Biochemist: The target is a DUF5666 domain-containing protein from Lichenibacterium, possibly just one domain of it.

Target sequence: MSDTVTLSGTVADVFAHRFTLKGEGGTVLADLGPKGAERIRLAPGDVVTVTGDAKPSEIKVRTVLRAGETVEVPQGPKPHGKPHGRPGDRSEAA

Starting nanobody, numbered sequentially like the target: QVQLQESGGGLVQAGGSLRLSCVASGRISSDNAWVWFRQAPGKERKFVAAIHRERTPYAESVKGRFTISRDNAKNTVHLQMNSLKPEDTAVYYCHSFSYDGEEEYWGKGTQVTVSS

Predicted complex (target, then binder):
Amino acid sequence: MSDTVTLSGTVADVFAHRFTLKGEGGTVLADLGPKGAERIRLAPGDVVTVTGDAKPSEIKVRTVLRAGETVEVPQGPKPHGKPHGRPGDRSEAA
Amino acid sequence: QVQLQESGGGLVQAGGSLRLSCVASGRISSDNAWVWFRQAPGKERKFVAAIHRERTPYAESVKGRFTISRDNAKNTVHLQMNSLKPEDTAVYYCHSFSYDGEEEYWGKGTQVTVSS
């Protein structure tokens, strides 16, 4: 199945390191992740083009184009103060 | 450990209303986000509405017709669905996740069928 999409629209709401994007095809939920949400501070009314991986329920954002500038979502490991899981669950290197 | 259970689905005629509920079996932080998704037969699962703190985003197709609300004391989220249309027919799923993304829960879904 195809995972890569590019969508344009207007940011409607921002919450929990996600935002909703209102476009021609409807409203889509987009996930910036914790680091992305801190670096790419979106606000309702922002007109953006996002590129990312389509998941069954949301887009995992890789880039946001706003006002002629493209900002990339940081793709580093998660912060150590937020355990991703116990041993035997999963872990992230790098 | 925590399980989400949806209820309130069923068969309704167009123009009618339904109220969905999603109840968590255990404690969920008041800072968790709650999201309703829906999946029509043969279609992708789509965003419907969410609630996190004071924010309640809606998909454009349901805005003005659906209202999401939360009762933190009861670990429950509701979706009031008014002016239902045949295109609202879908399995509705409840989802909750923590701010940092470390915890997330899905419900099993409840069928909503809107007839003409």
């Amino acid at each position: 199945m195809s995972d890569t999409v590019t969508l344009s629209g207007t940011v409607a709401d921002v919450f929990a390191h996600r935002f909703t994007l209102k476009g021609e095809g409807g409203t889509v939920l987009a996930d910036l992740g914790p680091k992305g949400a801190e670096r790419i501070r979106l606000a309702p009314g922002d007109v953006v083009t996002v590129t990312g991986d389509a998941k069954p329920s949301e887009i995992k954002v890789r880039t946001v184009l706003r006002a002629g500038e493209t900002v990339e979502v940081p793709q580093g490991p998660k912060p150590h103060g937020k355990p991703h899981g116990r041993p035997g669950d999963r872990s992230e290197a790098a | 450990q925590v399980q989400l259970q949806e209820s309130g689905g069923g068969l309704v005629q167009a123009g009618g209303s339904l109220r969905l509920s999603c109840v968590a079996s255990g404690r969920i932080s008041s800072d968790n986000a709650w999201v309703w998704f829906r999946q029509a037969p043969g279609k992708e699962r789509k965003f419907v509405a969410a609630i996190h703190r004071e924010r309640t985003p809606y998909a454009e197709s349901v805005k003005g017709r659906f209202t999401i609300s939360r009762d933190n004391a009861k670990n429950t989220v509701h979706l009031q669905m008014n002016s239902l249309k045949p295109e609202d027919t879908a399995v509705y799923y409840c989802h909750s996740f923590s701010y940092d993304g470390e915890e997330e829960y899905w419900g099993k879904g409840t069928q909503v069928t809107v007839s003409s």

Structural biologist: Every structure and outcome here is a computed prediction, and none comes from an experiment.

Biochemist: The first mutant changes the nanobody's arginine 55 to lysine and proline 57 to asparagine, both in CDR2. What happens?

Structural biologist: It ranks worse than the starting design, which stays. Originally, Arg55 hydrogen-bonds to the backbone of the target's Val14, and Pro57 rests against its Asp13 and Phe15. The mutant has no reliable pose, so its contacts are unknown, but polar asparagine may be a poor partner for a phenyl ring.

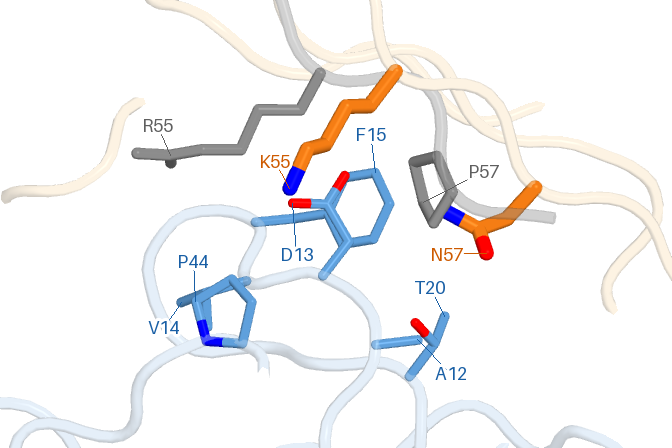
Proline 57 to asparagine and arginine 55 to lysine near the target's Asp13, Val14 and Phe15, with old side chains gray, new ones orange and target residues blue. In every panel, a dashed line is a polar contact in that particular model; the text goes by what most predictions agree on, which may be fewer bonds.

Biochemist: What about proline 57 to lysine, with glutamate 102 to valine in CDR3?

Structural biologist: That pair is predicted to be harmful, and is dropped. Again the nanobody cannot be placed with confidence. Glu102 has no consistent target contact to lose, so I suspect position 57, where a long, charged chain replaces a compact ring beside the target's Phe15.

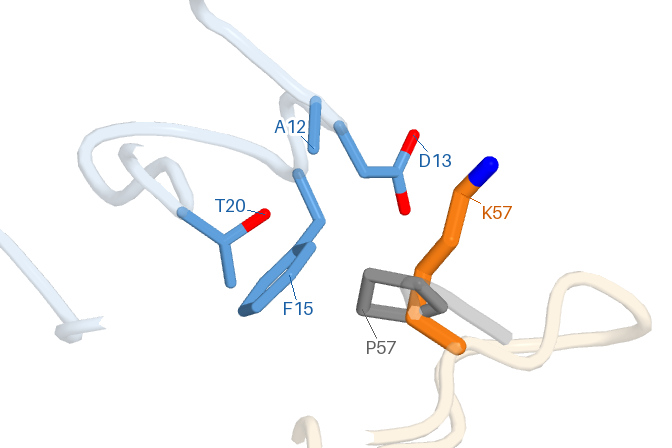
Proline 57 to lysine, with the target's Asp13, Phe15 and Thr20.

Biochemist: And alanine 50 to methionine in CDR2, plus serine 98 to tyrosine in CDR3?

Structural biologist: This mutant is predicted to bind worse, so we keep the start. Ala50 lies against the target's Phe15, while Ser98 only grazes its His17. Both replacements are much larger and could crowd the interface, though no dependable pose emerges to check that.

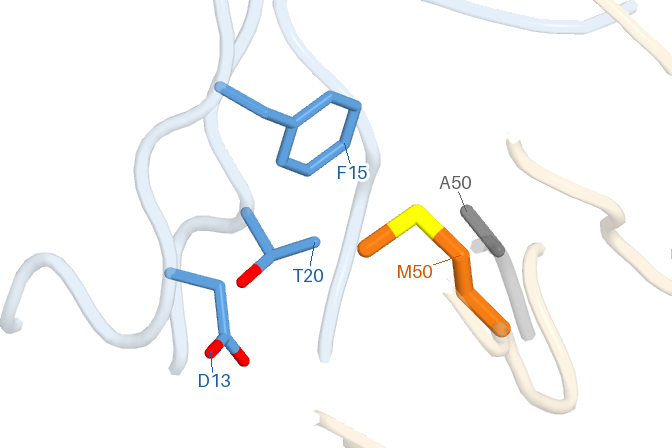
Alanine 50 to methionine beside the target's Asp13, Phe15 and Thr20.

Biochemist: Next is histidine 52 to tyrosine in CDR2, with glycine 101 to aspartate in CDR3.

Structural biologist: It ranks better and becomes the best design so far. Tyr52 covers the target's Phe15 and Ala16, as histidine does. Where glycine has no lasting contact, Asp101 hydrogen-bonds to the target's His17 and forms a salt bridge with its Arg18. Those bonds plausibly outweigh repulsion from the target's nearby Asp31, but the larger ring at 52 may contribute too.

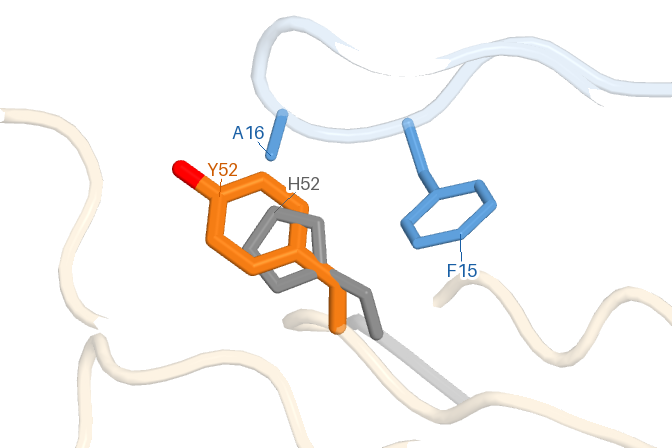
Histidine 52 to tyrosine, with the target's Phe15 and Ala16.

Biochemist: From there, what do tyrosine 52 to arginine and tyrosine 58 to phenylalanine do in CDR2?

Structural biologist: The mutant ranks far worse, has no trustworthy pose, and is set aside. Tyr58 only brushes the target's Asp13, so position 52 is the likelier cause. Arginine there trades a ring for a flexible positive charge beside the target's nonpolar Phe15 and Ala16.

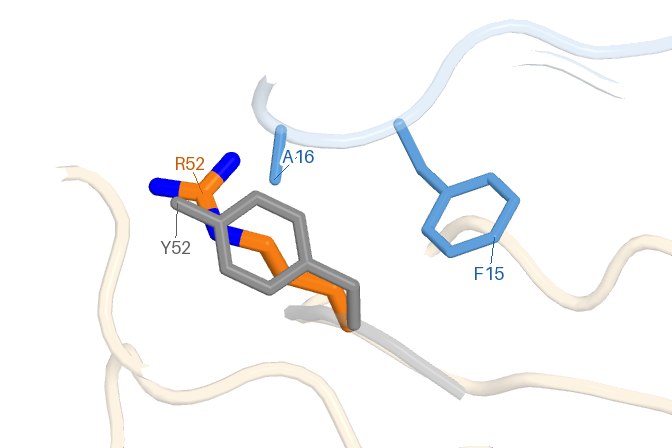
Tyrosine 52 to arginine near the target's Phe15 and Ala16.

Biochemist: Suppose CDR3 gets tyrosine 99 to glutamine and glutamate 102 to phenylalanine.

Structural biologist: Predicted binding is worse, so neither stays. Tyr99 sits against the target's Ala16 and His17, with a backbone hydrogen bond to His17, whereas glutamine keeps only the Ala16 contact. The nanobody's Asp101 also loses its salt bridge to the target's Arg18. Phe102 leans on the target's Lys78, which glutamate hardly reaches, but that apparently cannot compensate.

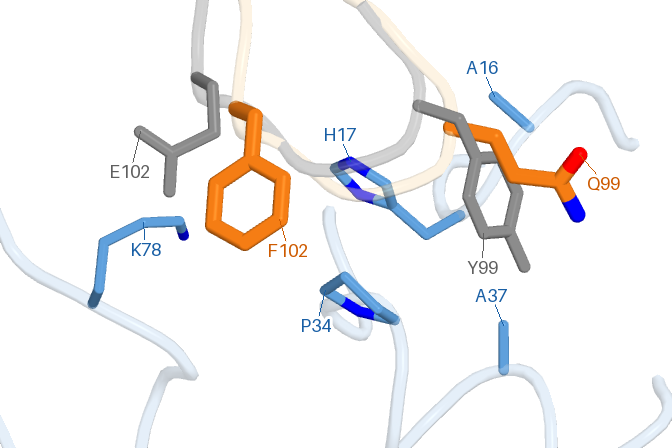
Tyrosine 99 to glutamine and glutamate 102 to phenylalanine, with the target's Ala16, His17, Pro34 and Lys78.

Biochemist: How about arginine 55 to leucine and proline 57 to phenylalanine?

Structural biologist: Together they are predicted to be harmful and are discarded. In the best design so far, Arg55 skims the target's Val14 and Phe15, and Pro57 meets its Asp13 and Phe15. The mutant's placement is uncertain. Hydrophobic character alone seems insufficient here, and phenylalanine may be too bulky for position 57.

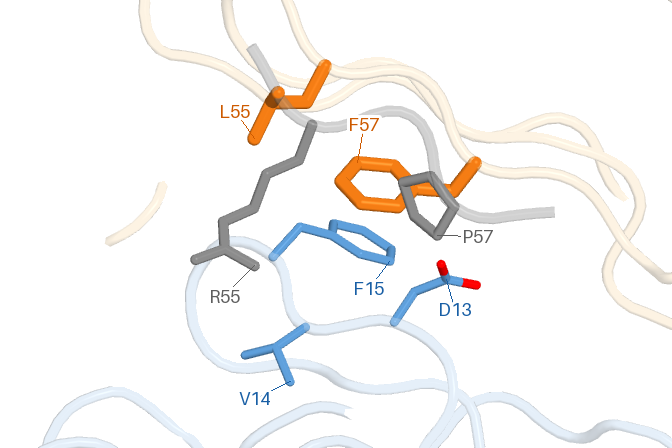
Proline 57 to phenylalanine and arginine 55 to leucine, with the target's Asp13, Val14 and Phe15.

Biochemist: What comes of tyrosine 52 to glutamate with serine 98 to asparagine?

Structural biologist: It ranks worse, leaving the best design so far unchanged. Glu52 still touches the target's Phe15 and Ala16, but the nanobody shifts. Neither serine nor asparagine at 98 makes a regular contact. My inference is that a carboxylate suits this nonpolar patch less well than tyrosine's ring.

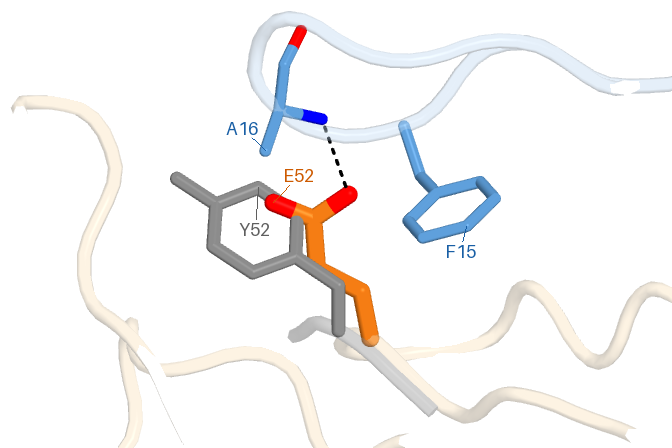
Tyrosine 52 to glutamate beside the target's Phe15 and Ala16.

Biochemist: And tyrosine 52 to phenylalanine, with glutamate 102 to glutamine?

Structural biologist: That mutant is predicted to bind far worse and is not kept. Tyr52 lies on the target's Phe15 and Ala16, and Glu102 just grazes its Lys78, yet these conservative changes leave no convincing pose. The tyrosine hydroxyl or the glutamate charge might matter, but the contacts don't explain so large a drop.

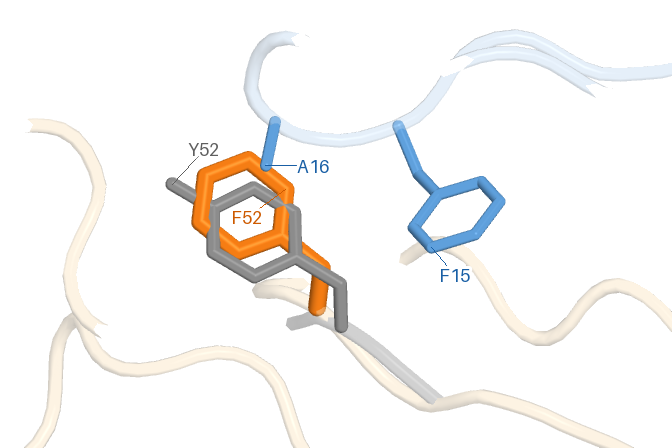
Tyrosine 52 to phenylalanine near the target's Phe15 and Ala16.

Biochemist: Now take tyrosine 58 to phenylalanine with phenylalanine 97 to isoleucine in CDR3.

Structural biologist: The pair is predicted to be helpful, and both are carried forward. Position 58 still only brushes the target's Asp13. Phe97 contacts the target's Ala16 and Arg18, while the smaller isoleucine meets just Arg18. No contact is gained at either position, so the reason is unclear. It does strengthen the suspicion that Arg52 caused the earlier drop involving Phe58.

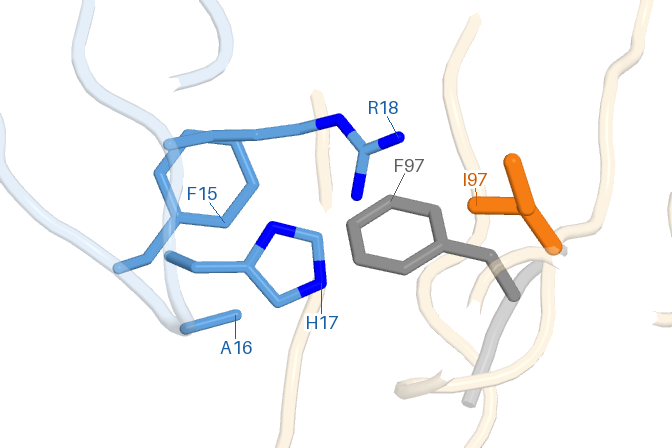
Phenylalanine 97 to isoleucine, with the target's Phe15, Ala16, His17 and Arg18.

Biochemist: What if tyrosine 52 to glutamate is paired with arginine 55 to aspartate?

Structural biologist: The result ranks worse, so Tyr52 and Arg55 remain. Both positions still touch the target's Phe15, and Glu52 adds a salt bridge to its Arg18, but the pose moves. The nanobody's Phe37, Ala59 and Ile97 lose the target's Leu29, Thr27 and Arg18, respectively. New contacts form with the target's Gly25, Leu29 and His84, yet the rearranged fit seems poorer despite the added charge pair.

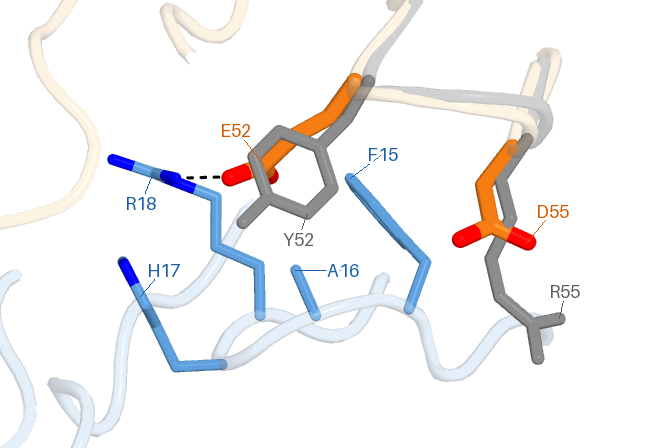
Tyrosine 52 to glutamate and arginine 55 to aspartate near the target's Phe15, Ala16 and Arg18, with the old binder laid onto the new pose.

Biochemist: How does alanine 33 to leucine in CDR1 fare alongside proline 57 to alanine?

Structural biologist: It is predicted to bind better and takes over as the best design so far. Ala33 has no stable contact, whereas leucine reaches the target's Phe15 and Arg18. Little Ala57 preserves proline's contacts with the target's Asp13 and Phe15. The nanobody's Ala59 and Ile97 lose their hold on the target's Thr27 and Arg18, and its Glu60 loses a salt bridge to the target's Lys22. Extra packing from Leu33 may offset that, though the two changes can't be separated.

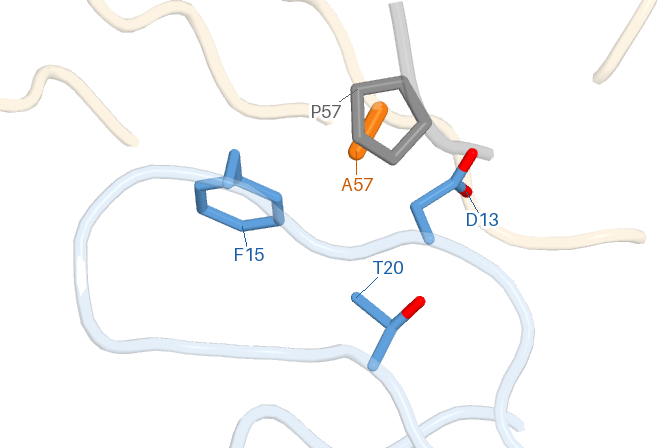
Proline 57 to alanine, with the target's Asp13, Phe15 and Thr20.

Biochemist: Then comes arginine 53 to leucine with arginine 55 to threonine, in CDR2.

Structural biologist: This one ranks better, and we build on it. Position 53 makes no persistent contact either way. Position 55 gives up a hydrogen bond to the backbone of the target's Val14, and threonine nestles against its Phe15 instead. That short, branched side chain may fit well, or removing two positive charges may help.

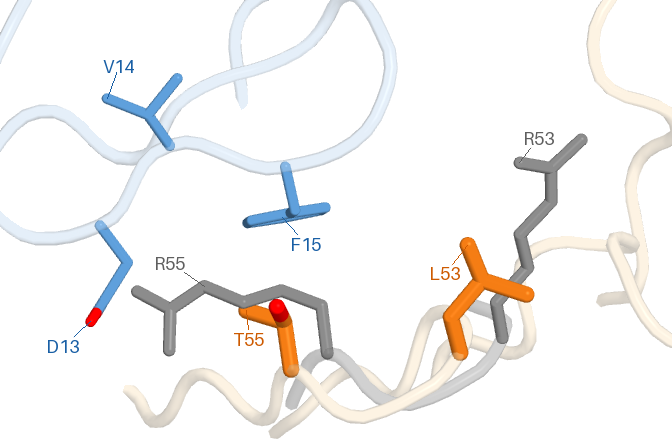
Arginine 55 to threonine and arginine 53 to leucine, with the target's Asp13, Val14 and Phe15.

Biochemist: What about alanine 50 to glycine and tyrosine 99 to glycine?

Structural biologist: Predicted binding is far worse, and both are rejected. Without its methyl group, position 50 loses the target's Phe15. Gly99 keeps the backbone hydrogen bond to the target's His17 but loses tyrosine's packing against Ala16, His17 and Pro34. The side chains seem to matter beyond that bond, and glycine may also loosen the loops.

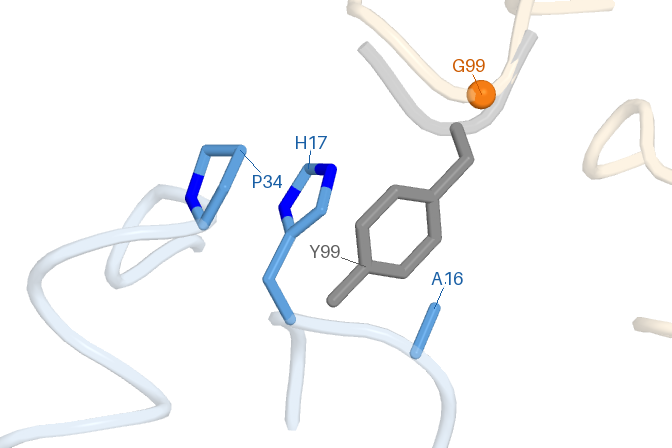
Tyrosine 99 to glycine beside the target's Ala16, His17 and Pro34.

Biochemist: And tyrosine 52 to histidine with threonine 55 to arginine, both starting residues?

Structural biologist: The mutant ranks worse, so Tyr52 and Thr55 stay. Arg55 touches the target's Phe15 and regains the Val14 backbone bond, but His52 contacts only Ala16, losing Phe15. The nanobody's Phe37 also lets go of the target's Leu29, and its Asp101 loses the hydrogen bond to the target's His17. One restored bond apparently doesn't cover those losses.

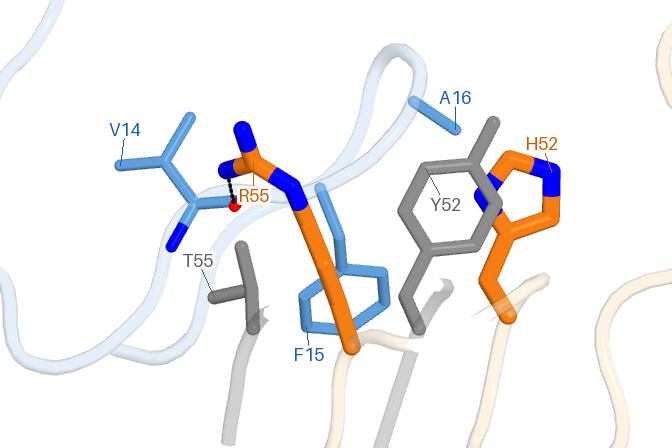
Threonine 55 to arginine and tyrosine 52 to histidine, with the target's Val14, Phe15 and Ala16.

Biochemist: What do tyrosine 52 to phenylalanine and isoleucine 97 to asparagine give?

Structural biologist: They give a mutant that ranks far worse, and neither is kept. Phe52 holds the target's Ala16 but loses Phe15. Ile97 scarcely meets the target's Arg18, while asparagine hydrogen-bonds to its Ser57 in a shifted pose. New polar contacts form with the target's Asp13 and Gly25, but the nanobody's Tyr99 loses Ala16 and its bond to His17, and Glu60 loses its backbone bond to the target's Thr27. Both Phe52 mutants fare badly, hinting at a role for the hydroxyl without isolating it.

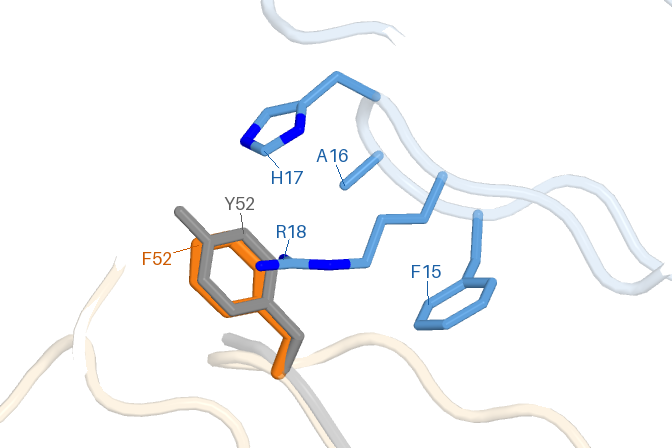
Tyrosine 52 to phenylalanine near the target's Phe15, Ala16 and Arg18, with the old binder laid onto the new pose.

Biochemist: Which design is best overall?

Structural biologist: The one carrying Leu33, Tyr52, Leu53, Thr55, Ala57, Phe58, Ile97 and Asp101. It ranks far better than the start, and its interface is predicted with confidence.

Final sequence: QVQLQESGGGLVQAGGSLRLSCVASGRISSDNLWVWFRQAPGKERKFVAAIYLETTAFAESVKGRFTISRDNAKNTVHLQMNSLKPEDTAVYYCHSISYDDEEEYWGKGTQVTVSS

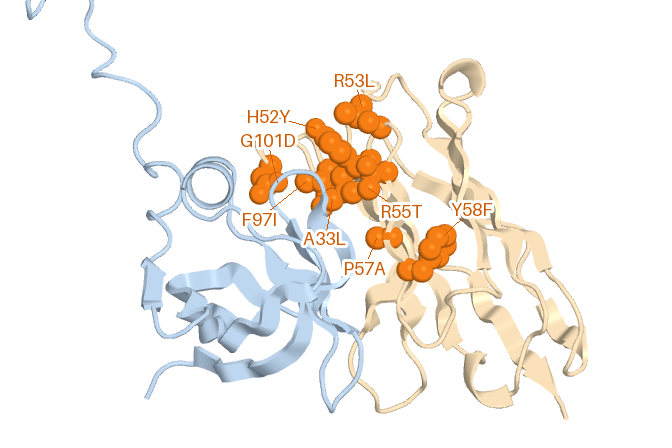
The whole final complex, with the target pale blue, the binder pale orange and side chains that differ from the start as orange spheres.

Biochemist: So what does this target want from a binder?

Structural biologist: The predictions favor surrounding the target's Phe15 with well-fitted side chains: leucine at nanobody position 33, tyrosine at 52, threonine at 55 and small alanines at 50 and 57. In CDR3, they favor Tyr99 against the target's Ala16, His17 and Pro34, and Asp101 bonding to its His17 and Arg18. The framework, never varied here, supplies Phe37, Phe47 and Trp106 across the target's Thr20, Thr27, Leu29 and Ser57, while Glu60 pairs with its Lys22.

The predictions disfavor larger or polar side chains at 57, methionine or glycine at 50, and every tested replacement of Tyr52 or Tyr99. New polar bonds also seem a poor trade when the pose shifts and established packing is lost. Since the changes come in pairs, each preference for a single position remains an inference.